User: What surface of the target, a bacterial VOC family protein, does this minibinder cover?

Target: MATNTPVCHFAIHADDCERALAFYRAVFGWRFVAWGPPGFWRIDTGQPGLEGALHGRHEPLSGAGMRGFECSISVADVESTCRSIERHGGQITQPPFLIEGVGRVARFTDPEGNAACAMQYLEDVVPGTFEAEP

Starting binder: SREALKSAMRHELIVLWHAVSDFMESPELMQLFKETQQGLLEGSEKKFLEKATQTWEAIKKLYAERAAQ

The two are predicted to dock like this:
């Protein structure tokens, strides 16, 4: 189709990051690369253009903590996408913001209350590039 | 490789932004985030990691403060 809007990013929030690492390595064979601030991992699932993150939980799961995977969806035009979200019963919770060198990103909730982001990468940005395994 | 480094820095900015977007009213946090972006733009891994770590610590502090209210 003329529009290709794949999920391009997901984040796993964990109370015990080592336990989470062990689970996903064992069950799905994902590769985790420690990078960034202490306690951050990049996730290489083997799918080109998709990258995950694993880091500590911001808020308790019993309260406002993220349940499930925090996802971002790649779009060609985030402004147009935001208008479409509103027309179809969603709510823009953070309007498009330019992350310099990366892209324009907006936060929304769908009509069921699930939170996600729409990401318009800058031209020539190729997400999810990892070093080959030794 | 240079492409893998850039990819890692871009990824980290996205992860940080998810949390930063909860505290856009904090001028200190926004300045740290801006400096982290500058690390990517300059291609400086050292500057990027230093500022990303400071941004993450500020985020953790802000969430802790919110929880105490």

Advisor: It covers a face of strands bordered by loops. The binder's first helix lies across the strands, its second meets the target from F97 to G101, and its third reaches the target's loops around W35 and H58. All structures and binding effects here are computed predictions, not laboratory measurements.

User: Taking the starting binder as the current lead, does its A4N, Y63H variant bind more tightly?

Advisor: No, predicted binding is essentially unchanged, so neither replacement is kept. Binder A4 rests against target T129, F130 and E131, whereas asparagine only grazes T129. Binder H63 stays against target H58 and E59 and adds a hydrogen bond to E59. Gains and losses may cancel.

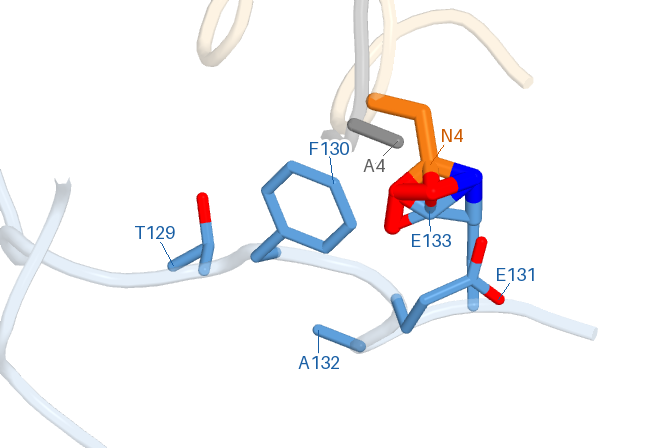
A4N near target T129, F130 and E131, with the old side chain gray, the new one orange and target residues blue. The close-ups each come from a single predicted structure, whose polar contacts are dashed; some don't hold up in repeat predictions, and the text doesn't count them.

User: Does the L13I variant hold onto the target as well as before?

Advisor: Yes, just as well in the prediction, and the current lead stands. Leucine in the first helix touches target I99 and V102, while isoleucine, branching nearer the backbone, reaches only I99. It apparently remains an adequate hydrophobic partner.

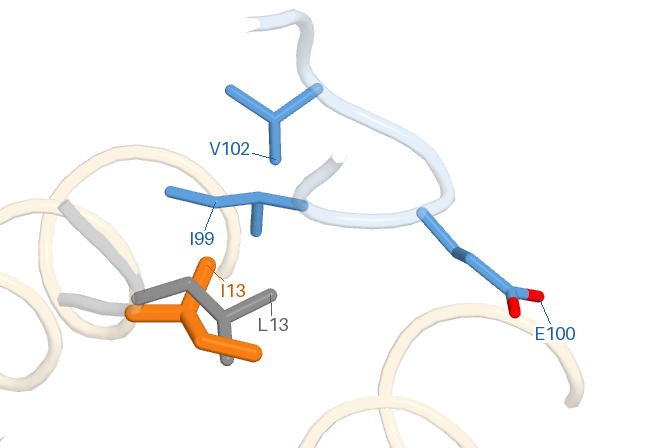
L13I beside target I99, E100 and V102.

User: If E12V were made, would binding suffer?

Advisor: No, binding is predicted to improve, and this variant becomes the current lead. Glutamate in the first helix lies against target P37 and F40; valine meets target W35 instead. A nonpolar side chain probably suits these rings better than a charge. Binder A4, L5 and A8 also gain contact with target P134.

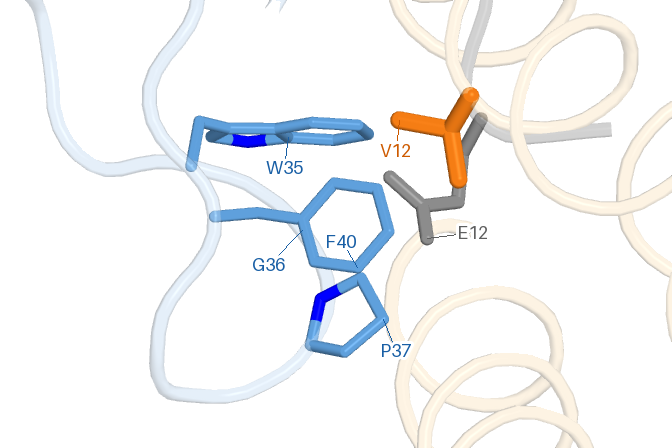
E12V with target W35, P37 and F40.

User: Suppose A4Q and S7V go in together. What happens to binding?

Advisor: Predicted binding decreases, so both are dropped. Early in the first helix, glutamine keeps alanine's contact with target E131 but loses P134, as do binder L5 and A8. Valine meets target G128, where serine only brushed target E51. Loosening around the target's tail may be the cost, but neither replacement is isolated.

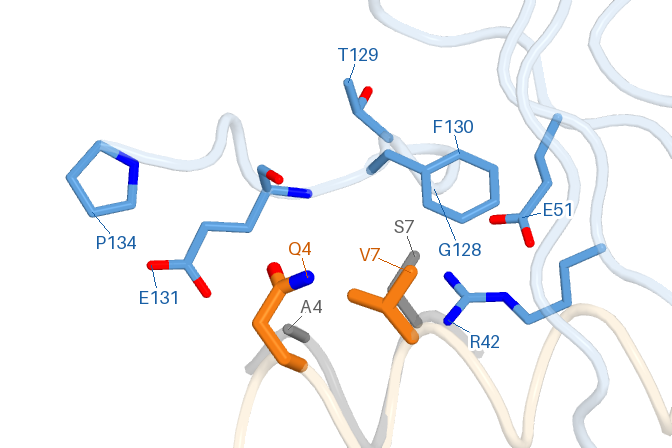
A4Q and S7V with target E51, G128, E131 and P134.

User: Does the A52R variant bind more tightly than the current lead?

Advisor: No, modelled binding is weaker, and alanine stays. This third-helix residue sits against target P37, and arginine reaches target F40 too. Despite the added contact, a long, charged side chain probably fits poorly on this nonpolar patch, and binder H18 loses its hydrogen bond to target E70.

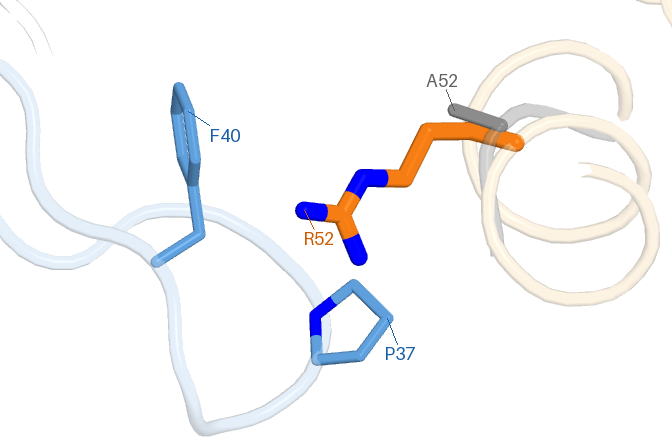
A52R beside target P37 and F40.

User: With L5H and F33V, does the binder still hold on as well?

Advisor: No, it is predicted to hold on less well, and neither is kept. Leucine in the first helix touches target W35 and P134; histidine hydrogen-bonds to the P134 backbone but leaves W35. In the second helix, valine loses phenylalanine's contact with target I99. Either hydrophobic loss could be responsible.

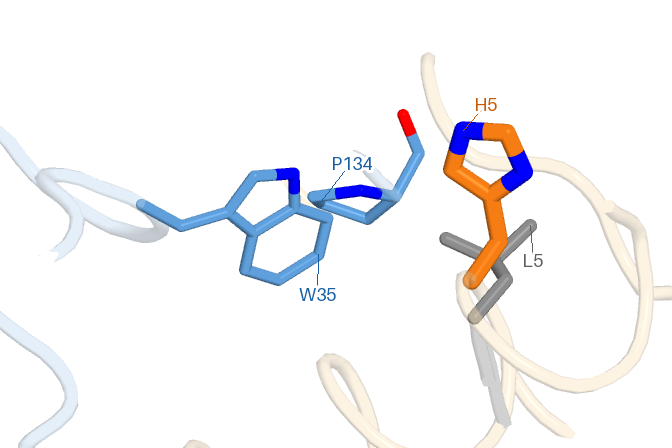
L5H with target W35 and P134.

User: Would binding suffer with H18R and M24P?

Advisor: No, it is expected to hold steady, leaving the current lead in place. In the first helix, histidine hydrogen-bonds to target E70 and S72; arginine keeps the S72 bond and forms a salt bridge with E70. In the following loop, proline gives up methionine's contacts with target Q94 and F97. The effects may offset each other.

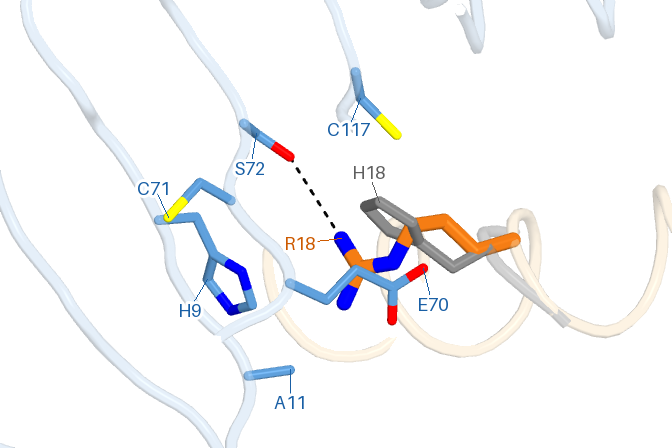
H18R among target H9, E70, S72 and C117.

User: What happens to binding if R10G is introduced?

Advisor: Computed binding decreases, so arginine stays. From the first helix it hydrogen-bonds to the backbone of target G101 and lies along target V102 and V125. Glycine retains only a faint touch on V102, and its flexibility may also destabilize the helix.

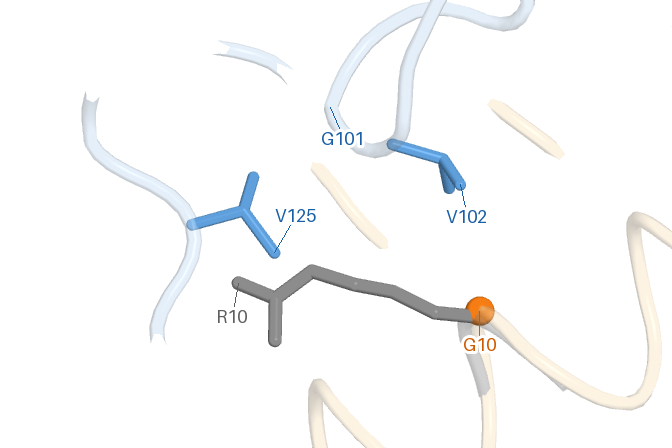
R10G near target G101, V102 and V125.

User: Does H18R alone bind more tightly than the current lead?

Advisor: Yes, it is predicted to bind more tightly, and it joins E12V in the current lead. Arginine keeps histidine's contacts with target E70, S72 and C117, trades the hydrogen bond to E70 for one to target H9, and adds a backbone hydrogen bond to target R107. Its reach and charge probably suit this polar site. The comparison suggests that M24P cancels the benefit when the two are paired.

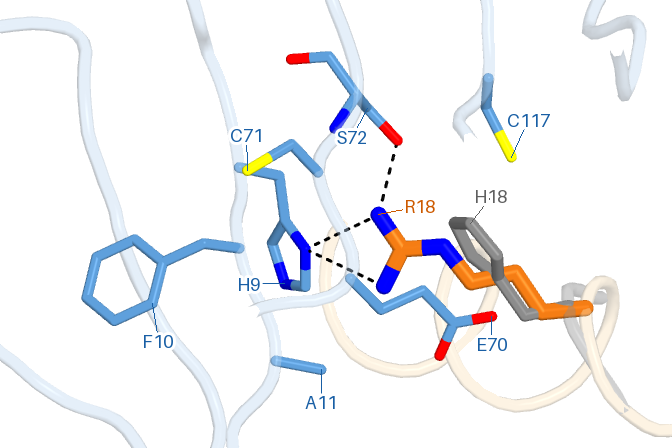
H18R with target H9, A11, E70, S72 and C117.

User: Does the S21N variant keep as good a hold?

Advisor: No, its predicted hold is weaker, and serine stays. Late in the first helix, serine touches target Q94 and hydrogen-bonds to target R107. Asparagine keeps the Q94 contact but loses the bond, perhaps because its larger amide cannot sit where the hydroxyl does.

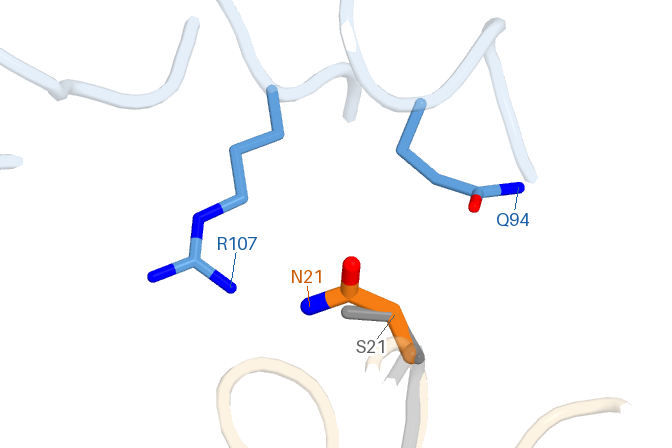
S21N beside target Q94 and R107.

User: If E45K were made, would binding suffer?

Advisor: No, modelled binding holds steady, and the current lead is unchanged. Glutamate in the third helix hydrogen-bonds to target W35, while lysine bonds to the backbone of target P134. That looks like an even exchange, despite the reversed charge.

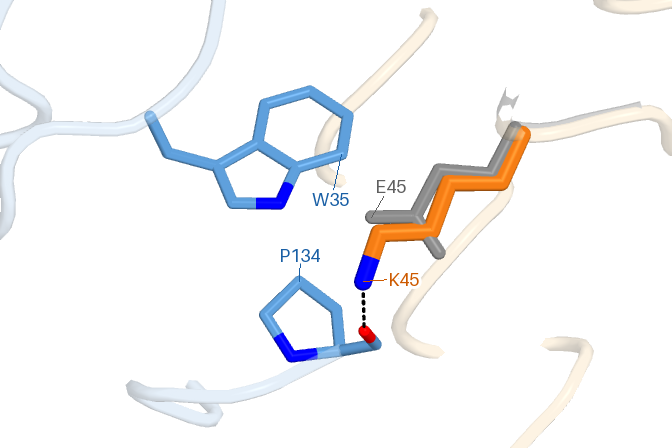
E45K with target W35 and P134.

User: Say S21G and R66M are introduced. What happens?

Advisor: Predicted binding falls sharply, and both are discarded. Glycine loses serine's hydrogen bond to target R107, and methionine in the third helix loses arginine's salt bridge with target E59. Binder R18 and D22 also lose their links to target R107. Disruption of this polar network plausibly explains the drop, though each replacement's share is unknown.

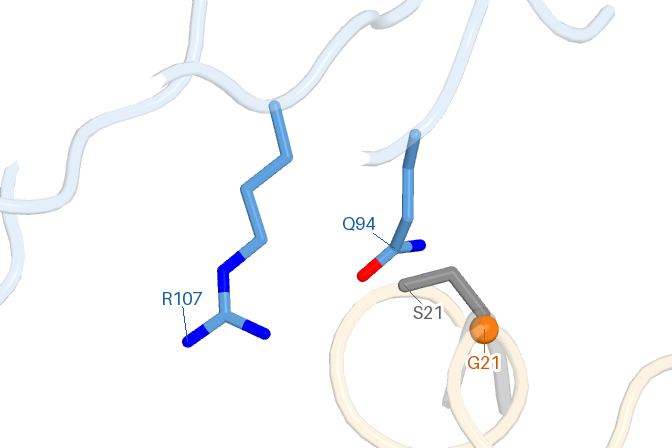
S21G beside target Q94 and R107.

User: Is the E50K variant a tighter binder than the current lead?

Advisor: No, computed binding is essentially unchanged, and it is not adopted. Neither glutamate nor lysine makes lasting contact with the target from this third-helix position, which is probably why the charge matters little.

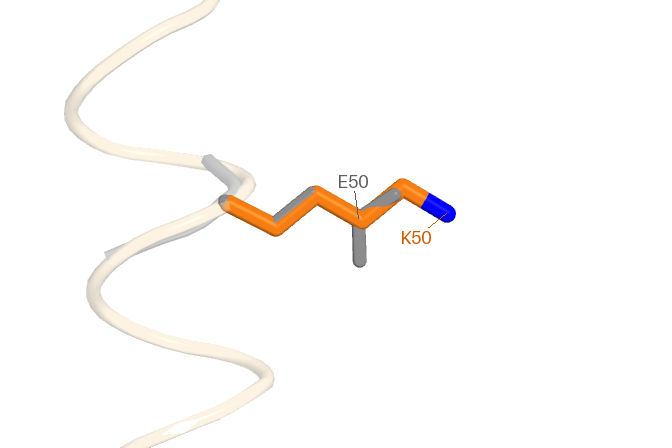
E50K, with no target residue close enough to be drawn.

User: Does a variant with A19P and E45K hold on as well as before?

Advisor: Yes, and even better in the prediction, so both enter the current lead. Proline in the first helix touches target H58, as alanine does, and lysine again swaps a hydrogen bond to target W35 for one to the target's P134 backbone. Since E45K alone is neutral, the gain seems to need A19P, by itself or in combination. The contacts do not explain why.

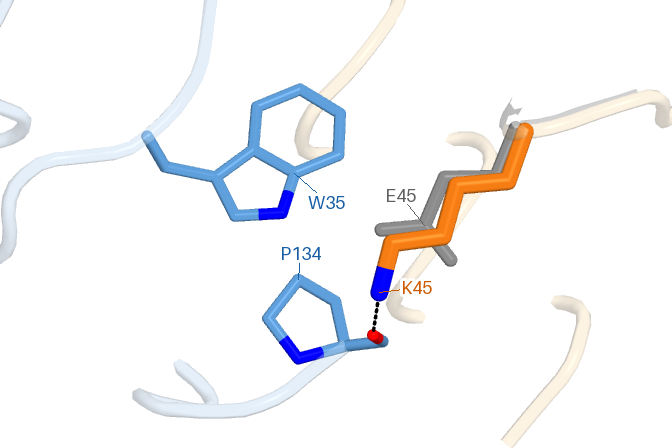
E45K near target W35 and P134.

User: Would S7G with R18Q hurt binding?

Advisor: Yes, binding is expected to suffer, and neither is kept. Binder position 7 only skims the target as either serine or glycine. Glutamine stays against target E70 and C117 but loses the salt bridge to E70 that arginine makes in the current lead, along with hydrogen bonds to target S72 and the E70 backbone. That is a likely cause, although glycine could also loosen the helix.

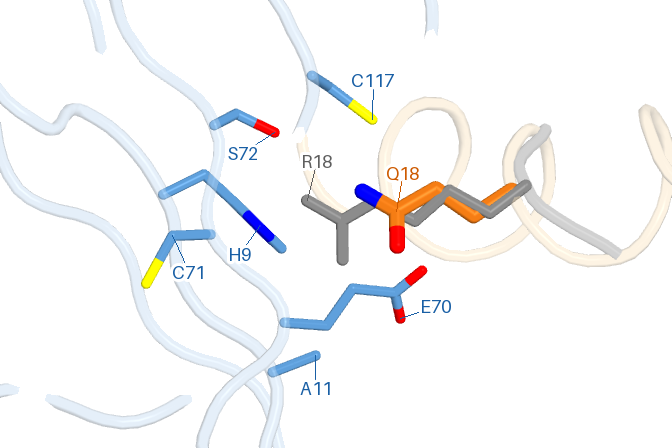
R18Q among target H9, E70, S72 and C117.

User: What does introducing Q37R do to binding?

Advisor: Modelled binding decreases, so glutamine stays. Both side chains reach target I99 and E100 from the second helix, but arginine replaces a hydrogen bond to the E100 backbone with a salt bridge to its side chain. The backbone bond may be worth more than a charge pair that competes with water.

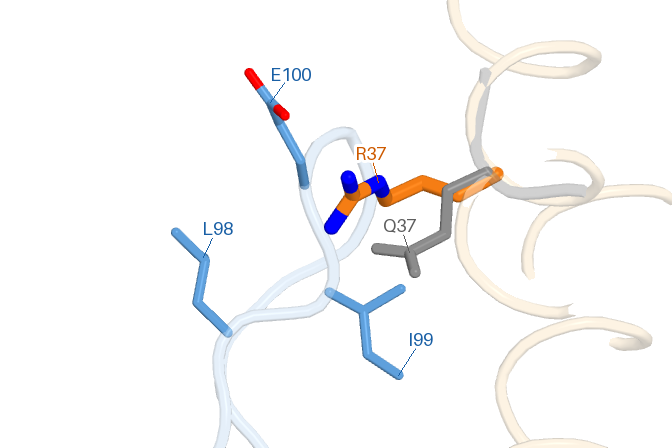
Q37R beside target L98, I99 and E100.

User: Does the V15A variant bind more tightly?

Advisor: No, predicted binding is about the same, and valine is retained. Alanine still touches target F40 from the first helix, so valine's extra bulk appears to add little.

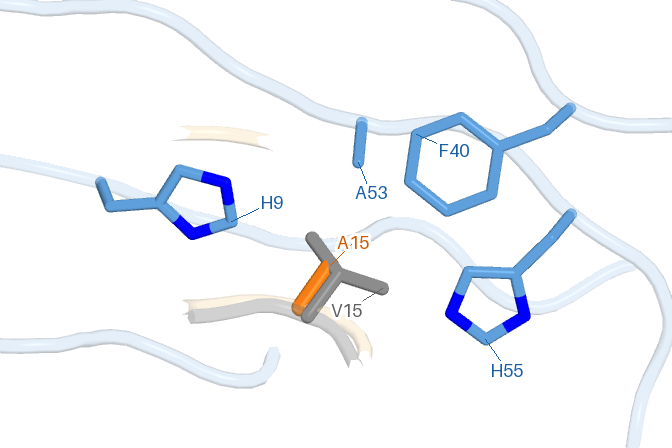
V15A with target H9, F40, A53 and H55.

User: Does the I14V variant still hold the target as well?

Advisor: Yes, just as well by prediction, and the current lead stands. Isoleucine in the middle of the first helix meets target H9, V102, M119 and Y121, while the shorter valine keeps only M119. The contacts do not explain why this is tolerated.

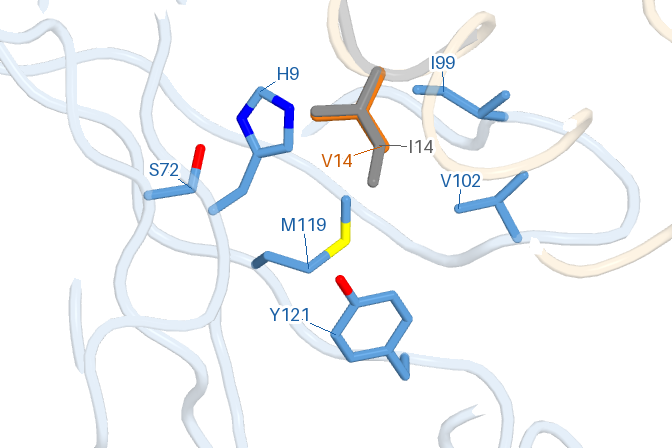
I14V among target H9, V102, M119 and Y121.

User: Which design is best overall?

Advisor: The one carrying E12V, H18R, A19P and E45K. It is predicted to bind far better than the starting design, and its interface is modelled with confidence.

Final binder: SREALKSAMRHVLIVLWRPVSDFMESPELMQLFKETQQGLLEGSKKKFLEKATQTWEAIKKLYAERAAQ

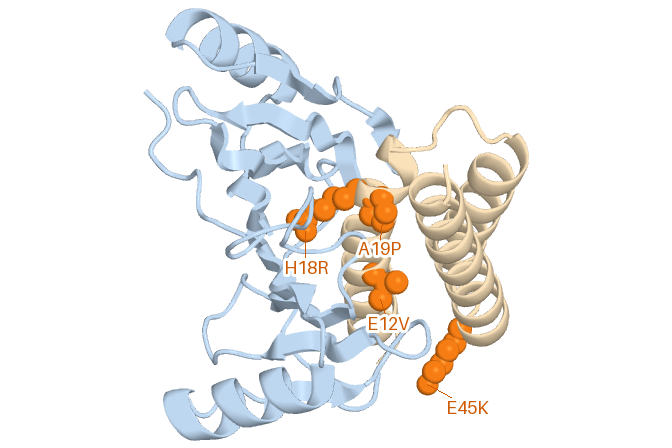
The whole final complex, with the target pale blue, the binder pale orange and the side chains that differ from the start as orange spheres.

User: What does this target want from a binder?

Advisor: The predictions favor nonpolar side chains on the target's W35, P37 and F40 patch, supplied by binder L5, V12, F48, L49, W56 and a small A52. On the other flank, binder L13, I14, W17, M24 and M30 cover the hydrophobic surface around target F97, I99 and V102. Modest nonpolar changes are tolerated at binder positions 13, 14 and 15.

They also favor specific polar partners: binder R18 at target E70 and S72, binder S21 and D22 at target R107, and binder R10 and Q37 at the backbone of target G101 and E100, respectively. Binder P19 is favored alongside K45, while charge reversal alone at binder position 45 or 50 matters little.

In the binder, they disfavor glutamate at 12, arginine at 37 or 52, glycine at 10, asparagine at 21 and probably proline at 24. Paired replacements suggest, less firmly, keeping large hydrophobic side chains at 5 and 33 and preserving the bonds to target R107.